The target was a transcriptional regulator from Bacillaceae.

Target sequence: MNILICSLLKGYIIRRKLRERIIMLKSKIKIRLAELDMKQQDLAEELGVTKQSLNAWVNGRSIPTLEMAFKIAVKLDCTVDDLFTYTED

Starting nanobody, numbered sequentially along the chain: QVKLQESGGGLVQPGGSLRLSCASSVPLSSFFLLGWYRQAPGKQRELVAGIGIRGTTRYADSVKGRFTISRDDAKNTVFLQMNSLTTEDTAVYYCNAKERIDGPIQKYWGQGTQVTVSS

Computed backbone of the complex, before any changes:
């Protein structure tokens, strides 16, 4: 059972087909860190962010801003597309 | 068949400099990560420096400001410039390259070159 989290609109009929899935973005940051033999805590330090914020991005519990996504990609020697995969179903 | 060959090691006095070279049998663009590791007697192998295909470098804290990794893609060669050497830098230095082939990461190691810092 998918729960649609939306504070603005509770219409169950209008949005089921297009908005059943909330999380369509998968993070590959953890995989990239492993490829580089880089610790997650070192990345947080280099970015100047908290360990909690980075952990949330790595595990998909939240999404970084677009600017932060590009900063992460630069630090990891890759592109934003290398770090995030969008899937539509 | 990928081959990595290190050179440039040797004996040097404290405060001295050495430049290590790692020649690759294939273009460096084949690798997403190139680097230097070292292993001193009785210690675990540790990363010294790495350089990515887009040019991003990383260094161990113990060598920051003293060592510089670089790459020359035209010569298929990776370099490690080592300045202000101390006895704690004495180790066998290994060139490493990582390649992605249809999913799994392939890692290649050179044979190593000895660096000895002694009075």
């Amino acid at each position: 059972m998918n729960i649609l989290i939306c504070s603005l609109l509770k219409g169950y009929i209008i949005r089921r087909k297009l908005r059943e899935r909330i999380i369509m973005l998968k993070s590959k940051i953890k995989i990239r860190l492993a490829e580089l033999d880089m610790k997650q805590q070192d990345l947080a330090e280099e970015l100047g962010v908290t360990k909690q914020s980075l952990n949330a991005w790595v595990n998909g519990r939240s999404i970084p801003t677009l600017e932060m996504a590009f900063k992460i990609a630069v630090k990891l020697d890759c592109t934003v597309d290398d770090l995030f995969t969008y899937t539509e179903d | 068949q990928v081959k990595l060959q290190e050179s440039g090691g040797g004996l040097v006095q404290p405060g001295g400099s050495l430049r290590l070279s790692c020649a690759s049998s294939v273009p460096l663009s084949s690798f997403f990560l190139l680097g230097w590791y070292r292993q001193a007697p009785g210690k675990q192998r540790e990363l010294v420096a790495g350089i990515g295909i887009r040019g991003t470098t990383r260094y161990a804290d113990s060598v920051k400001g003293r060592f510089t990794i670089s790459r020359d893609d035209a010569k298929n060669t990776v370099f490690l410039q080592m300045n202000s050497l101390t006895t704690e830098d004495t180790a066998v230095y290994y060139c490493n390259a990582k390649e992605r082939i249809d999913g799994p990461i392939q890692k290649y190691w050179g044979q190593g070159t000895q660096v000895t810092v002694s009075s």

Every structure and binding effect described here was predicted by computation, and none was measured.

Variant T56L, in CDR2, behaved as a weaker binder in the predictions. The original threonine had hydrogen-bonded to the target's V74 backbone and to D77, and it also rested against D77. The mutant could not be placed reliably on the target. Leucine is larger and has no hydroxyl, so it probably fitted this polar spot poorly. The starting design remained the parent sequence.

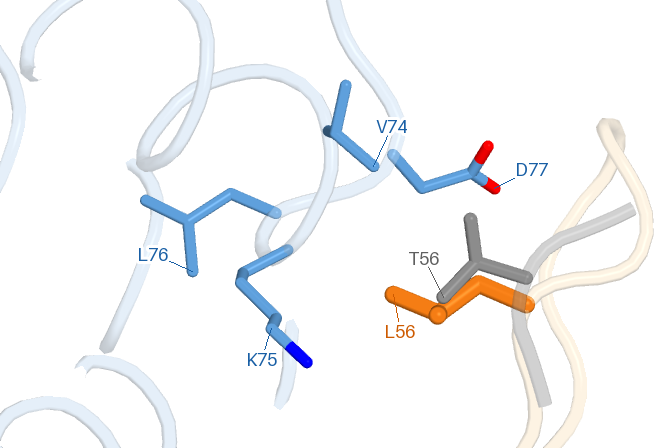
T56L beside target V74, K75, L76 and D77, with the old side chain in gray, the new one in orange and target residues in blue. Each close-up shows one of several predicted models, with close polar atoms joined by dashes; the text goes by what most predictions agree on, which may be fewer bonds.

In silico, I53H in CDR2 left affinity for the target about the same. Isoleucine and histidine both reached target D77 through a backbone hydrogen bond, which may explain why exchanging the side chain mattered little. The substitution was not carried forward.

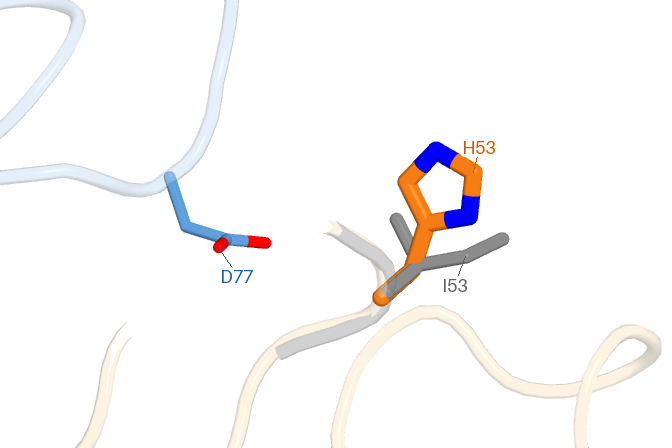
I53H with target D77.

With R58G and I105D applied, predicted binding was sharply reduced. In the parent sequence, R58 of CDR2 lay against target M38 and I105 of CDR3 against target E35, whereas the mutant had no dependable binding mode. Glycine removed a packing side chain, and aspartate would have put a negative charge near a glutamate. Either could have been responsible, and both were dropped.

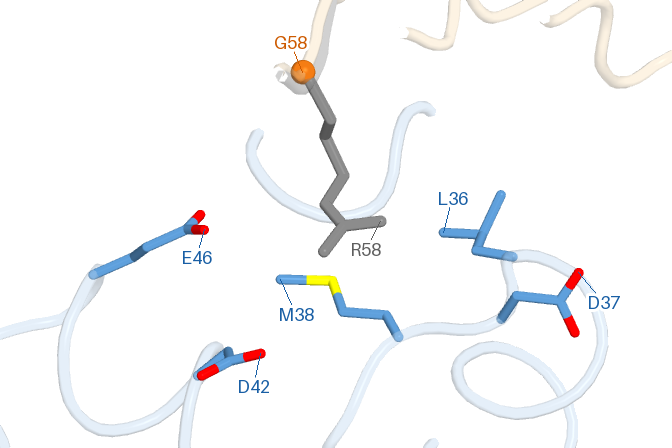
R58G laid onto the parent's pose, with target L36, D37, M38, D42 and E46.

The CDR2 mutant carrying I53A and R58W was modelled as an improved binder. A53 preserved the backbone hydrogen bond to target D77. Where arginine had leaned only on target M38, W58 spread across L36, M38, L76 and D77 and hydrogen-bonded to the K75 backbone. A broad indole ring plausibly suited this patch of leucine and methionine side chains, although its contribution could not be separated from that of the alanine. The double mutant became the parent sequence.

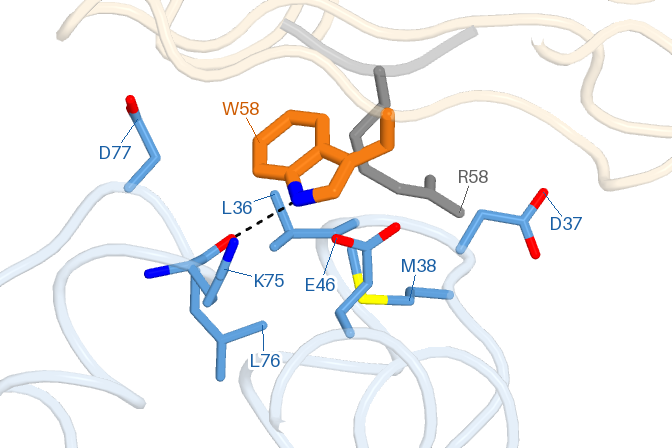
R58W among target L36, M38, K75, L76 and D77.

In silico, F32I in CDR1 together with G52P in CDR2 greatly lowered affinity. Binder F32 had sat against E35 on a target helix, and G52 had only grazed target D77. No trustworthy complex emerged for the mutant. Isoleucine may have been a poor replacement for the flat ring, or proline may have distorted the backbone leading into the D77-binding stretch. Neither substitution was kept.

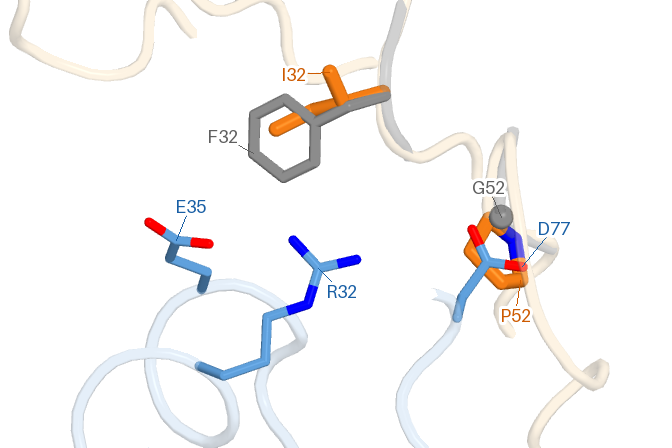
F32I and G52P superimposed on the parent's pose, with target R32, E35 and D77.

With L33F applied in CDR1, computed binding was enhanced. Leucine had packed against L36 on a target helix, and phenylalanine did the same. Both made a hydrophobic pairing and no new partner appeared, so the contacts did not explain the gain. F33 joined A53 and W58 in the parent sequence.

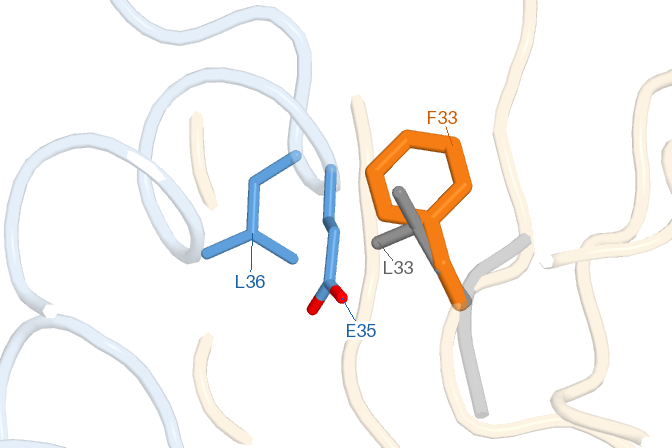
L33F next to target E35 and L36.

Variant G55F was predicted to be a severely compromised binder. This CDR2 glycine had formed a backbone hydrogen bond to target D77, and with phenylalanine the nanobody's position became uncertain. Glycine permits backbone angles that other residues disfavor and needs almost no room, so the ring may have strained or crowded the loop. G55 was retained.

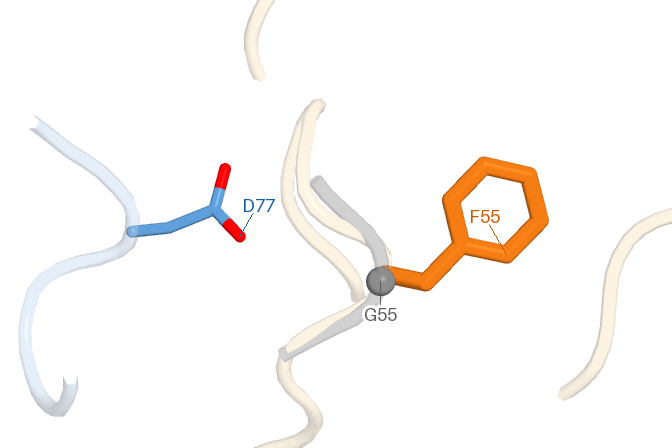
G55F laid onto the parent's pose near target D77.

In silico, the CDR2 pair G52R and W58I lowered affinity by a wide margin. The parent's G52 had just brushed target D77, while W58 had covered target L36, M38, L76 and D77 and bonded to the K75 backbone. The mutant gave no reliable arrangement from which to read new contacts. Arginine might have lacked room despite the nearby negative charge, and isoleucine offered less surface than tryptophan, but these effects could not be told apart. The parent sequence was unchanged.

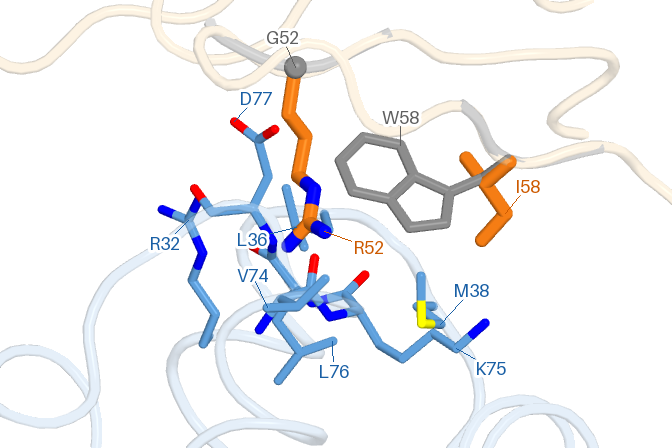
W58I and G52R overlaid on the parent's pose, with target R32, L36, M38 and V74 through D77.

With T56I applied, modelled binding was reduced. Isoleucine kept the backbone hydrogen bond to target D77 and nestled against V74 and D77, and the binder's framework L47 gained contact with target D37. However, threonine's side-chain hydrogen bonds to the V74 backbone and to D77 were gone. Because isoleucine shares threonine's branched shape, the result pointed to the hydroxyl, whose loss the added packing apparently did not repay. The mutant was set aside.

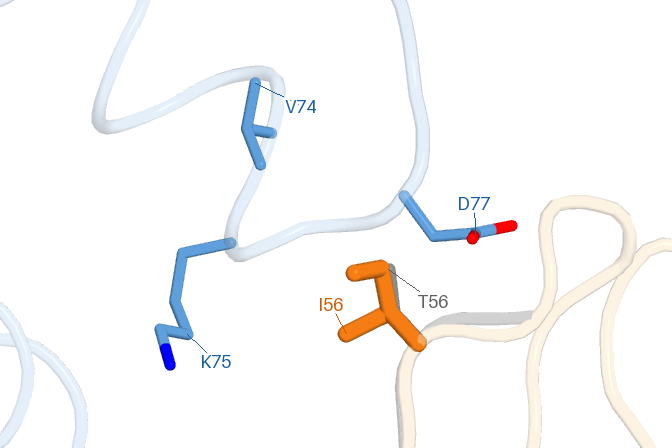
T56I with target V74, K75 and D77.

Variant T56N behaved as a much poorer binder in the calculations. Asparagine retained the backbone bond to target D77, lay against K75 and D77, and hydrogen-bonded to the backbone of K75 instead of V74. The side-chain bond to D77 was lost. Taken with the leucine and isoleucine mutants, this suggested that neither bulk nor polarity alone was enough, and that the site favored the exact placement of threonine's hydroxyl. T56 stayed.

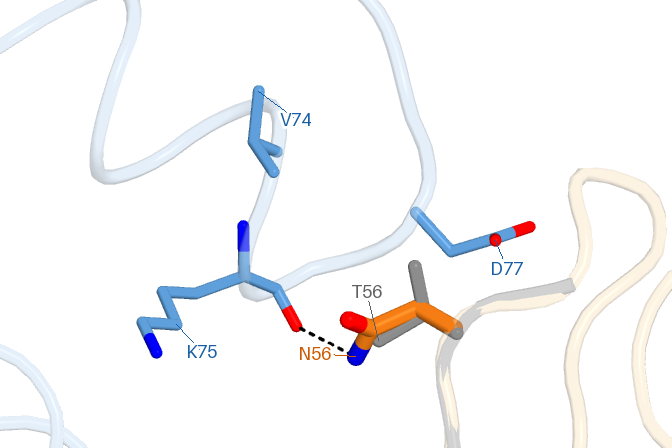
T56N with target V74, K75 and D77.

In silico, R54P in CDR2 caused a large drop in affinity. Arginine had rested on D77 and C78 in a target loop, with its backbone hydrogen-bonded to D77. The mutant did not settle into a credible complex. Proline has no amide hydrogen to donate and restricts the backbone, so it probably disrupted this pairing as well as removing the long side chain. It was not adopted.

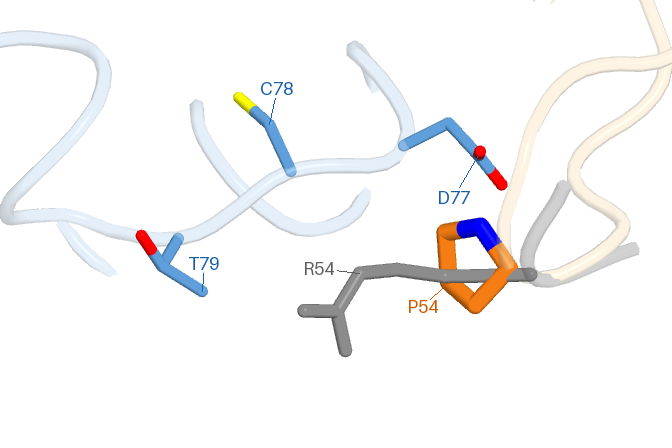
R54P superimposed on the parent's pose, with target D77, C78 and T79.

With W58N applied, binding was predicted to be far weaker. Asparagine still touched target M38, but gave up tryptophan's packing with L36, L76 and D77 and its bond to the K75 backbone. A new hydrogen bond from binder R54 to the target's C78 backbone did not compensate. A small polar side chain seemed unable to cover this largely hydrophobic patch, and W58 remained in the parent sequence.

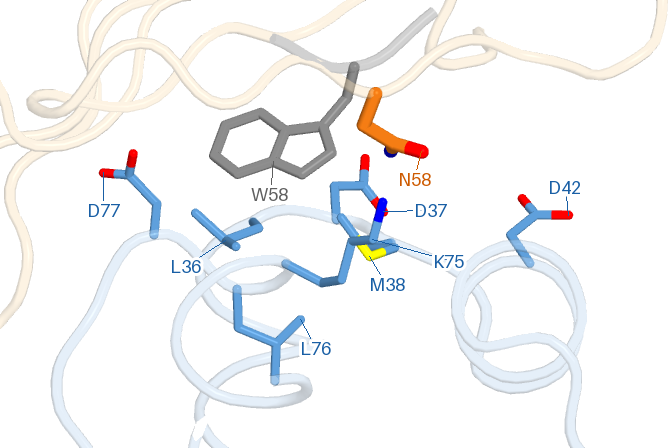
W58N among target L36, M38, K75, L76 and D77.

Variant F32Y, in CDR1, was computed to be a heavily compromised binder. In the parent sequence, phenylalanine contacted both E35 and L36 of the target, while tyrosine kept only E35. The added hydroxyl may have displaced the ring or been costly to bury, though the modest change in contacts did not fully account for so large an effect. F32 was kept.

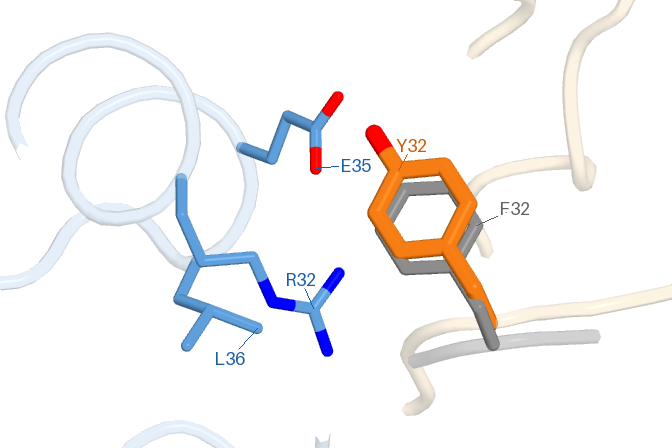
F32Y beside target R32, E35 and L36.

In silico, F33A raised affinity for the target. Alanine scarcely reached target L36, which phenylalanine had packed against, and the surrounding contacts shifted. Binder W58 gained a hydrogen bond to the target's L36 backbone while losing its bond to K75 and its contact with L76 and D77. Binder T56 came to rest against target K75, and binder K98 against target E35. Since phenylalanine had outperformed leucine and alanine then outperformed phenylalanine, size alone gave no consistent explanation. The benefit may instead have come from how the neighbors settled. A33 entered the parent sequence.

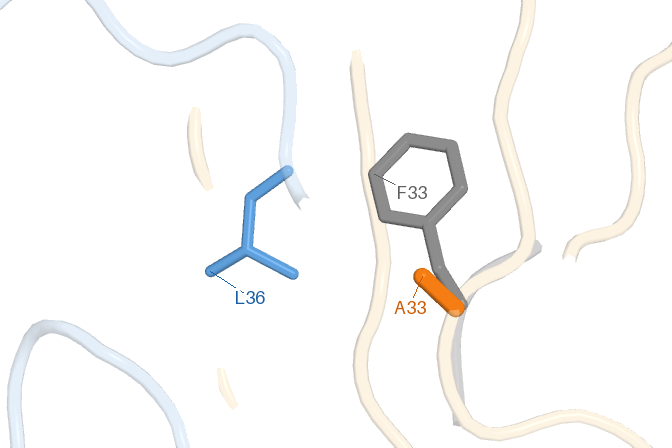
F33A next to target L36.

With K98E applied in CDR3, expected binding fell steeply. Lysine had formed a salt bridge with target D37 and lain along target E35, and the mutant could not be positioned with any certainty. Reversing the charge most likely replaced attraction with repulsion from these acidic residues. The substitution was discarded.

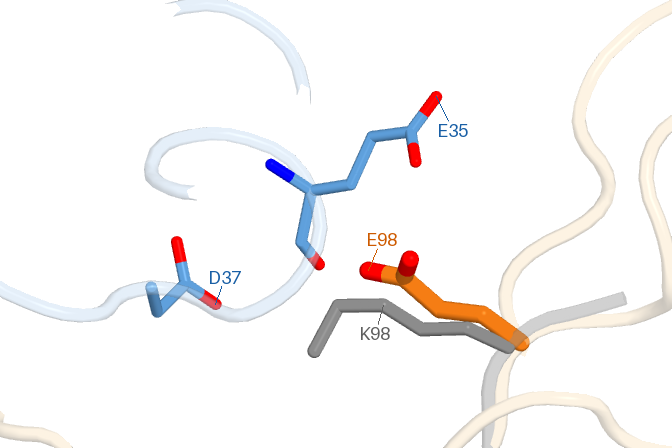
K98E laid onto the parent's pose, with target E35 and D37.

Variant I101L was modelled as a binder roughly equivalent to the parent sequence. Neither isoleucine nor leucine at this CDR3 position made lasting contact with the target, consistent with a conservative exchange having little effect. I101 was left in place.

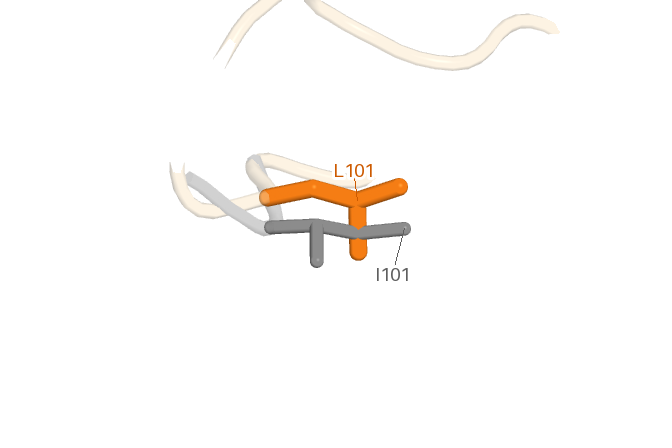
Close-up of I101L, with no target residue near enough to be drawn.

The best design overall was the F33A mutant, which differed from the start by L33A, I53A and R58W. It was predicted to bind far better than the starting nanobody, and its interface was modelled with confidence.

Final sequence: QVKLQESGGGLVQPGGSLRLSCASSVPLSSFFALGWYRQAPGKQRELVAGIGARGTTWYADSVKGRFTISRDDAKNTVFLQMNSLTTEDTAVYYCNAKERIDGPIQKYWGQGTQVTVSS

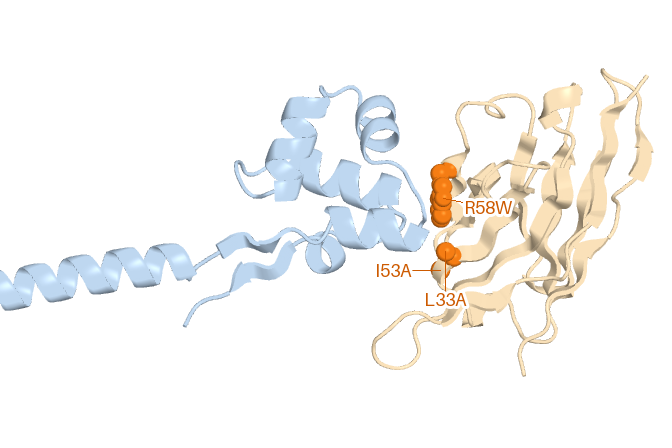
The whole final complex, with the target in pale blue, the binder in pale orange and side chains that differ from the start as orange spheres.

The predictions favored a binder that held target D77 with the CDR2 backbone from position 53 through 56. Position 53 accepted varied side chains, whereas arginine at 54, glycine at 55 and threonine at 56 each outperformed the replacements tried. Threonine appeared to supply a well-placed hydroxyl for target D77 and the V74 backbone. Around target L36, the preferred binder residues were aromatic: phenylalanine at 32, spanning target E35 and L36, and tryptophan at 58, covering target L36 and M38. At binder position 33, alanine did best despite making little contact itself.

The target's acidic residues were met by positive or polar partners. Binder K98 paired with target D37, which also hydrogen-bonded to framework Y37. Binder R100 and K64 formed salt bridges with target E35 and E46, respectively, although Y37, R100 and K64 were never varied. Like charges remained close between binder R100 and target R32, and between binder D61 and target E45, at an untested cost. On the binder, the predictions argued against proline at 54, bulk at 55, loss of the threonine hydroxyl at 56, a small polar residue at 58, tyrosine at 32 and a negative charge at 98.